The binder covers a helical surface on kinesin light chain from Desmophyllum pertusum, where leucines and a tyrosine lie among asparagines and charged side chains. The binder is a 70-residue miniprotein that meets this surface with its first and second helices.

Target sequence: MYIQKKIYGEKHADVGTSYNNLGVDHYRLGQYEQAQEYHEKALAIRKKNYGEEHADVAISCNNLGNDHLGLGQYDQALEYHEKALYIRRKIYGEEHARVANML

Starting binder: PSPAFLFGASTVRTVREALEKEGPKFLKRLRNLLEEVIEQIKDSKDPDLKRLLEEAKALLKEVKEEEAKQ

A model of the two together, with the target as the first chain:
Amino acid sequence: MYIQKKIYGEKHADVGTSYNNLGVDHYRLGQYEQAQEYHEKALAIRKKNYGEEHADVAISCNNLGNDHLGLGQYDQALEYHEKALYIRRKIYGEEHARVANML
Amino acid sequence: PSPAFLFGASTVRTVREALEKEGPKFLKRLRNLLEEVIEQIKDSKDPDLKRLLEEAKALLKEVKEEEAKQ
Repeated sequence: MYIQKKIYGEKHADVGTSYNNLGVDHYRLGQYEQAQEYHEKALAIRKKNYGEEHADVAISCNNLGNDHLGLGQYDQALEYHEKALYIRRKIYGEEHARVANML
Repeated sequence: PSPAFLFGASTVRTVREALEKEGPKFLKRLRNLLEEVIEQIKDSKDPDLKRLLEEAKALLKEVKEEEAKQ
């Protein structure tokens, strides 16, 4: 599998990963507003770097959903979790198509 | 864990608390979400996702029971 593009993305755009990790740290401390702020920053950078239909974008959406759950904002939480699942469904279809083309 | 989904046990517990506070529109959206979670992970061999699957099924049952009261 040719993964150099993914490796280079990790090397040059780790800011999104850093914000994601800060968000997770705050989430684990029960600091959901702070977690949300960092997860929003991670989402924005990941969208810019990878586009809407990418696994890391789905992870950020899921994390934002969890942050909203912690804040008791249940409708907003569902919205983000629904988006994360939608993205995963699109990626799963794309992964199957890529595997088939390789054969 | 699955790169596509991280719906964990603490999330399930928090959503369960919401069942007591939310109306029929929320319950229907939540049921649809849980059905999609189950569908996406039902065949996973990851032990953490297998545990999540059982928790999602249990919560789905609770949602359906709450919907029936509506």

All structures and binding outcomes here are computed predictions, with no affinity measurements behind them. Each variant carries a replacement in the binder and is compared with the parent, the best design up to that point.

## Variant 1: Ala18Val

Q: Does binding to the target get better or worse with Ala18Val?

A: Worse, the prediction says. Ala18, in the binder's first helix, rests against target Tyr74. With valine, the complex cannot be modelled reliably. The branched side chain may fit poorly in this parent's arrangement.

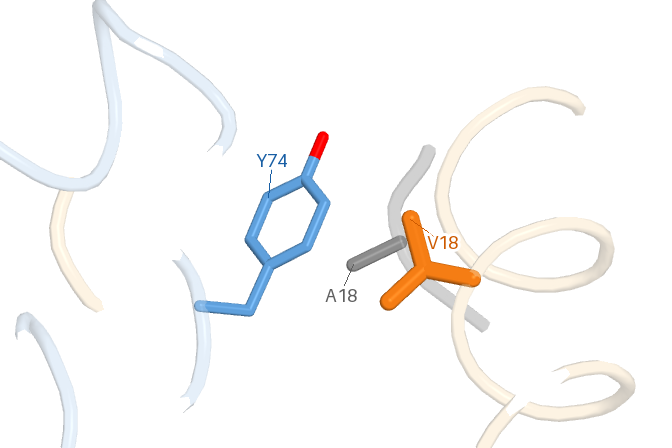
Ala18Val beside target Tyr74, with the old side chain gray, the new one orange and target residues blue. Dashes in these pictures mark polar contacts in a single prediction; the text follows the consensus of the predictions, so the two can differ.

## Variant 2: Ala18Asn

Q: Which binds more strongly, Ala18Asn or the parent?

A: The parent is predicted to. Asparagine puts a polar amide where a methyl group meets target Tyr74, and no dependable binding arrangement emerges. An amide needs hydrogen-bond partners, which this spot may not supply.

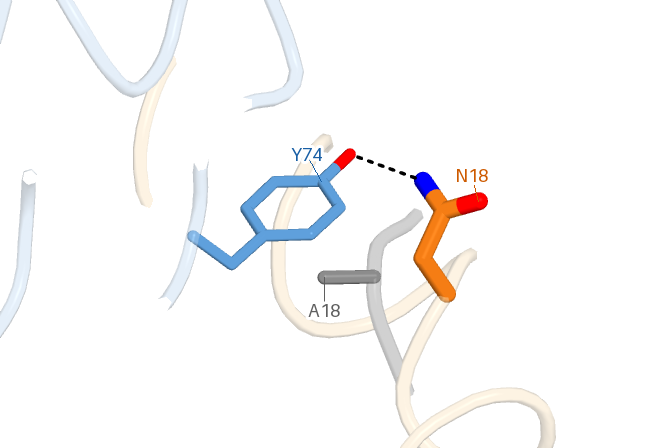
Ala18Asn beside target Tyr74.

## Variant 3: Arg29Ala

Q: Would swapping the parent for Arg29Ala improve the design?

A: No, it is a large predicted setback. Arg29, in the binder's second helix, lies against target Leu78 and forms a salt bridge with Glu82. Alanine has neither the reach nor the charge to do this, a likely reason the variant finds no convincing placement.

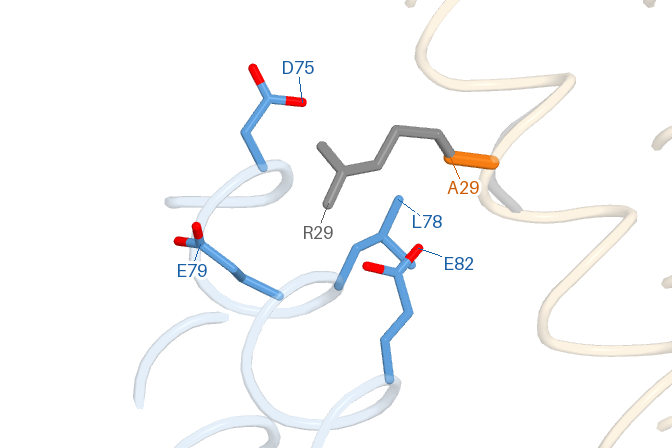
Arg29Ala laid onto the parent's pose, with target Asp75, Leu78, Glu79 and Glu82.

## Variant 4: Glu36Trp

Q: Is there reason to worry about Glu36Trp?

A: Yes, binding is predicted to worsen. Glu36, in the binder's second helix, touches target Leu85 and pairs with Arg89. Tryptophan's position on the target is uncertain, but giving up a complementary charge for a bulky ring plausibly accounts for the loss.

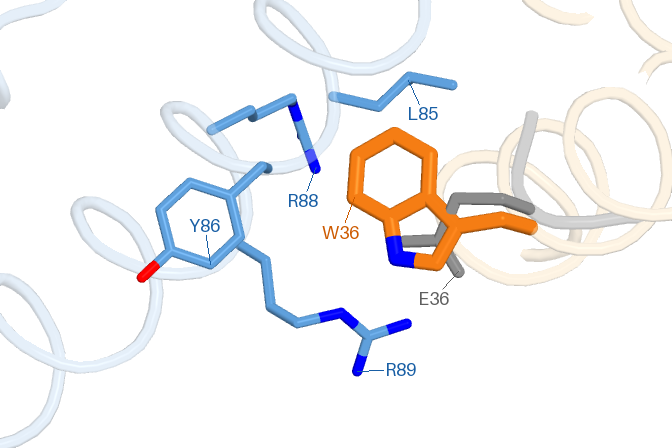
Glu36Trp laid onto the parent's pose, with target Leu85, Tyr86, Arg88 and Arg89.

## Variant 5: Glu22Met

Q: Is binding better or worse with Glu22Met?

A: Worse, most likely, according to the model. Glu22, in the binder's first helix, contacts target Tyr74 but sits near the like charge of Asp75. Methionine removes that repulsion, yet gives no trustworthy complex. Losing the charge is apparently not enough.

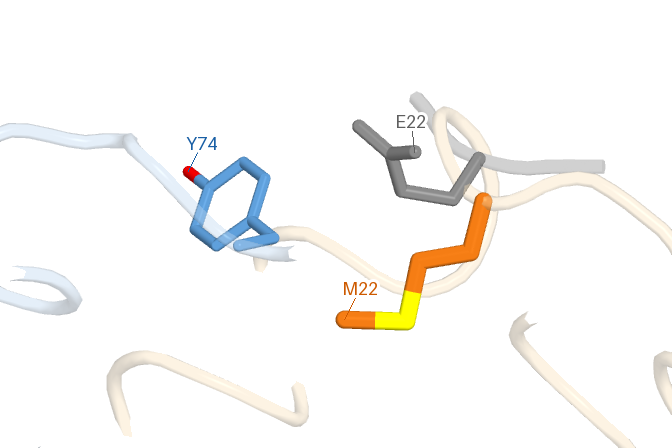
Glu22Met beside target Tyr74.

## Variant 6: Arg29Tyr

Q: How does Arg29Tyr rank against the parent?

A: The parent is predicted to bind more strongly, and the variant's docking is uncertain. Tyrosine could in principle cover target Leu78, but cannot replace arginine's salt bridge to Glu82. Together with the alanine result, this suggests that positive charge matters here.

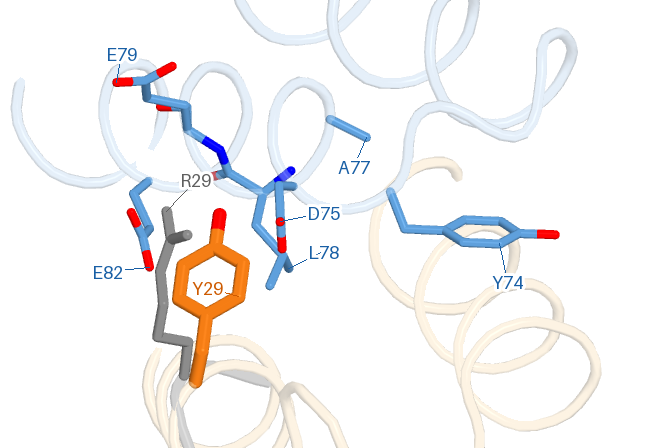
Arg29Tyr laid onto the parent's pose, with target Tyr74, Asp75, Ala77, Leu78, Glu79 and Glu82.

## Variant 7: Ala4Arg

Q: Would Ala4Arg be an improvement?

A: No, it is predicted to be a lateral change. Ala4, early in the binder's first helix, makes no consistent target contact. Arg4 hydrogen-bonds to target Asn62 through its own backbone, so the new side chain seems to add little. The parent stays.

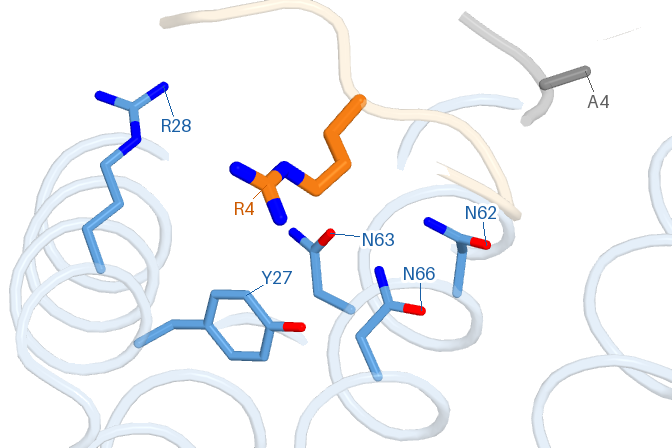
Ala4Arg with the parent laid onto the variant's pose, near target Tyr27, Arg28, Asn62, Asn63 and Asn66.

## Variant 8: Val37Ile

Q: Should we fear that Val37Ile harms binding?

A: No, predicted binding is about the same. Either branched hydrophobic residue, in the binder's second helix, sits against target Leu85. Binder Thr11 also gains a hydrogen bond to target Tyr27, without evident benefit. Val37 is kept.

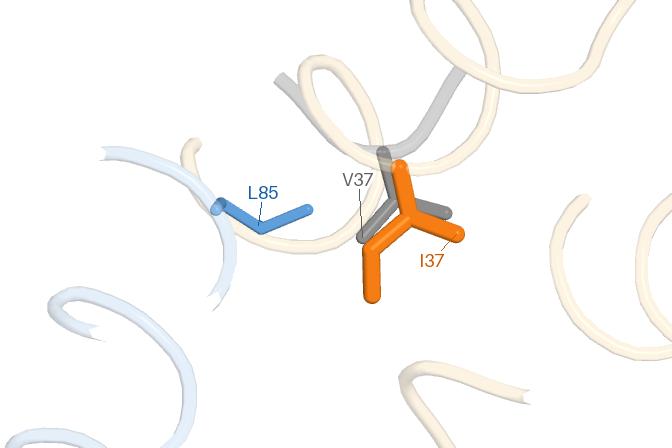
Val37Ile beside target Leu85.

## Variant 9: Leu33Ala

Q: With Leu33Ala, does binding to the target get worse or better?

A: Much worse, by prediction. Leu33, in the binder's second helix, nestles against target His81, Glu82 and Leu85. With alanine, no reliable complex forms in the model. Shortening the side chain probably leaves a gap in the middle of the interface.

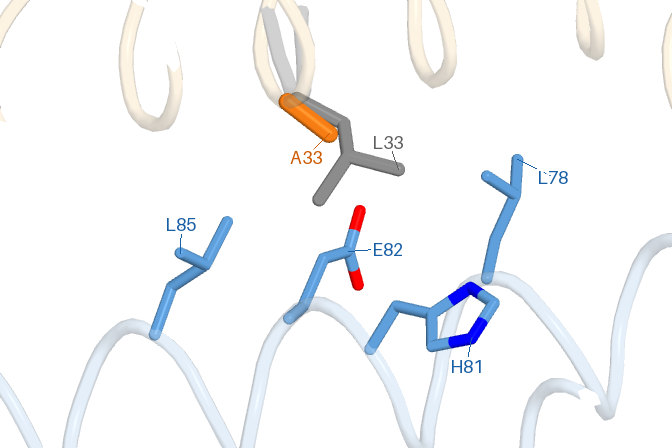
Leu33Ala laid onto the parent's pose, with target Leu78, His81, Glu82 and Leu85.

## Variant 10: Lys21Arg

Q: Which is the stronger binder, Lys21Arg or the parent?

A: Neither; they look equivalent in the prediction. Lys21, in the binder's first helix, only grazes target Tyr74. Arginine keeps the charge but has no lasting contact, and the binder shifts position. So faint a contact probably offers little to lose, and Lys21 stays.

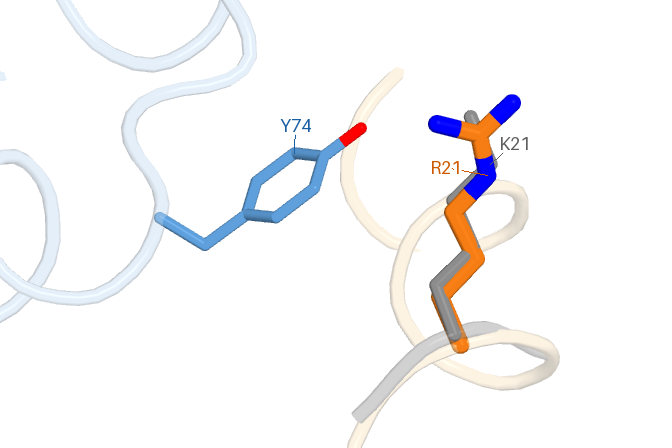
Lys21Arg beside target Tyr74.

## Variant 11: Leu19Phe

Q: Would replacing the parent with Leu19Phe help?

A: No, a setback is predicted. Leu19, in the binder's first helix, has no regular target contact, yet phenylalanine leaves the binding arrangement unresolved. The contacts do not explain this, though the larger ring might disturb the binder's own packing.

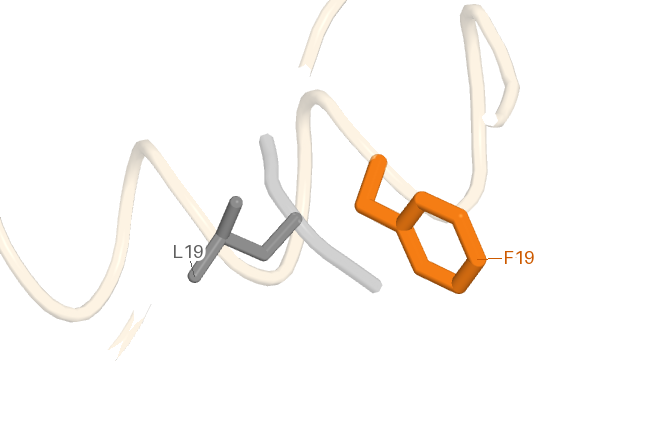
Leu19Phe, with no target residue close enough to be drawn.

## Variant 12: Glu22Tyr

Q: Is Glu22Tyr a cause for concern?

A: No, it is predicted to enhance binding greatly. Tyr22 keeps the contact with target Tyr74 and drops the negative charge near Asp75. The binder also resettles, bringing its Phe7 against target Ala58, Ile59 and Asn62. Since methionine removes the charge too and fares worse, the gain probably depends on the aromatic ring and the new placement. This variant becomes the parent.

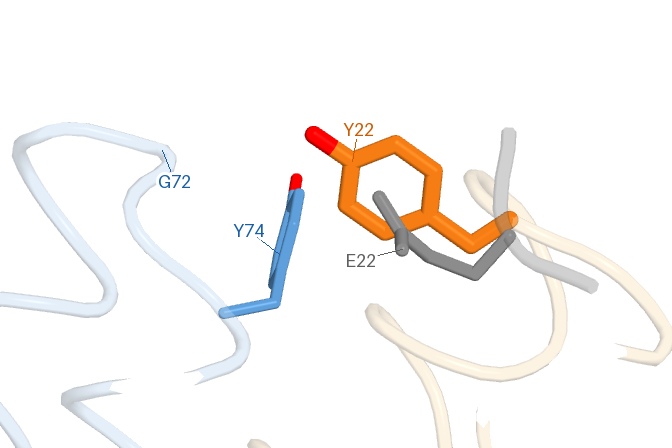
Glu22Tyr beside target Gly72 and Tyr74.

## Variant 13: Ser10Arg

Q: Does binding improve or worsen with Ser10Arg?

A: It is predicted to worsen sharply. In the Tyr22 parent, Ser10 in the binder's first helix hydrogen-bonds to target Asn62 and Asn66. Arginine merely leans on them and bonds to Asn63 instead. A small hydroxyl side chain seems to suit these closely placed amides far better.

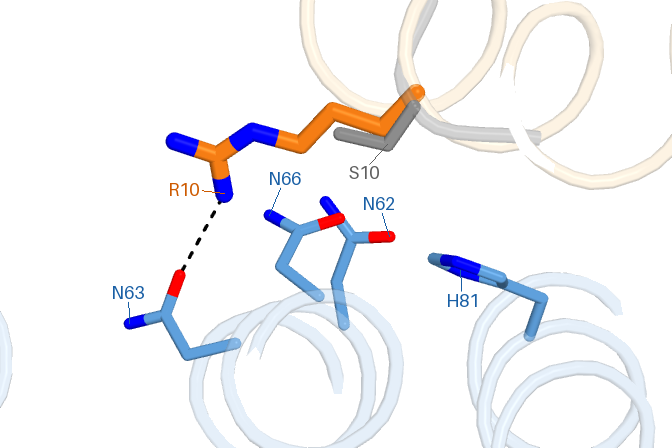
Ser10Arg with target Asn62, Asn63, Asn66 and His81.

## Variant 14: Gln40Ser

Q: How do Gln40Ser and the parent compare?

A: Their predicted binding is similar. Gln40, in the binder's second helix, hydrogen-bonds to target Arg88 and the backbone of Leu85, whereas the shorter serine makes no persistent contact. These bonds may be worth little because water can substitute at the interface's edge. Gln40 is retained.

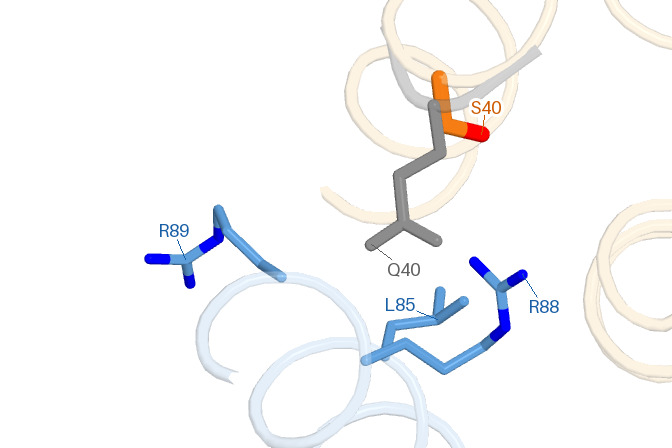
Gln40Ser with target Leu85, Arg88 and Arg89.

## Variant 15: Arg29Lys

Q: Would switching to Arg29Lys give a better binder?

A: No, the prediction is a sideways move. In this parent, Arg29 forms salt bridges with target Asp75 and Glu82 and lies along Leu78. Lysine loses the Asp75 pairing but keeps the others. A long, positive side chain reaching Glu82, which neither alanine nor tyrosine offers, appears sufficient. Arg29 stays.

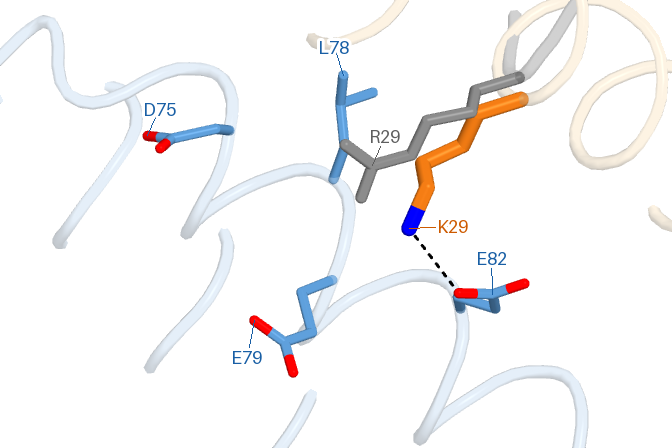
Arg29Lys with target Asp75, Leu78, Glu79 and Glu82.

## Variant 16: Ala18Val

Q: Should we worry about Ala18Val in the Tyr22 parent?

A: No, here it is predicted to enhance binding. Alanine touches target Tyr74, while valine also reaches Leu78, although binder Thr14 loses contact with target Ala77 and Leu78. The same replacement fares worse in the starting design, so the shift that comes with Tyr22 may make room for it. This variant becomes the parent.

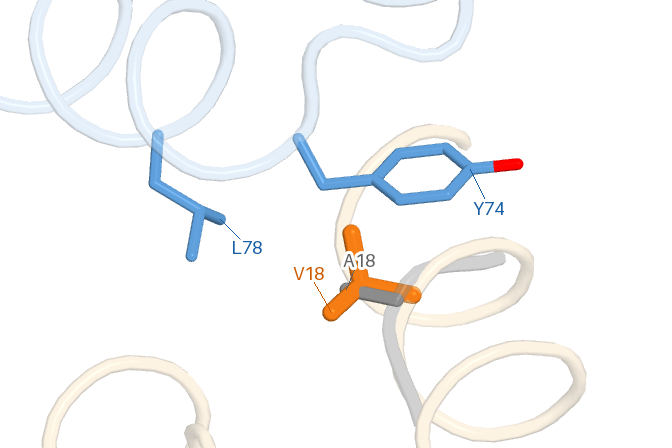
Ala18Val with target Tyr74 and Leu78.

## What this target wants

The best design overall is Ala18Val/Glu22Tyr, predicted to bind far better than the starting binder, with a confidently modelled interface.

Final binder: PSPAFLFGASTVRTVREVLEKYGPKFLKRLRNLLEEVIEQIKDSKDPDLKRLLEEAKALLKEVKEEEAKQ

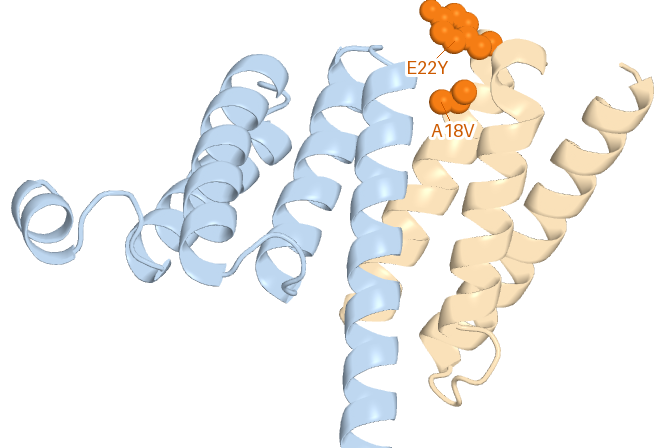
The whole final complex, with the target pale blue, the binder pale orange and the side chains that differ from the start as orange spheres.

The predictions favor hydrophobic cover along target Tyr74, Leu78 and Leu85. That means tyrosine at binder position 22, valine at 18 once Tyr22 is present, leucine at 33, and valine or isoleucine at 37. Binder Phe7 extends this cover toward target Ala58 and Ile59, though it is never itself varied.

They also favor well-matched polar partners: a small hydrogen-bonding serine at binder position 10 for target Asn62 and Asn66, arginine or lysine at 29 for Glu82, and glutamate at 36 for Arg89. Binder positions 4, 21 and 40 tolerate the replacements tried.

The predictions argue against shrinking binder Leu33, removing the positive charge at 29, or placing arginine at 10 or tryptophan at 36. Asparagine at 18, phenylalanine at 19 and methionine at 22 are also disfavored in the starting design, although Ala18Val shows that such a verdict can change with the parent.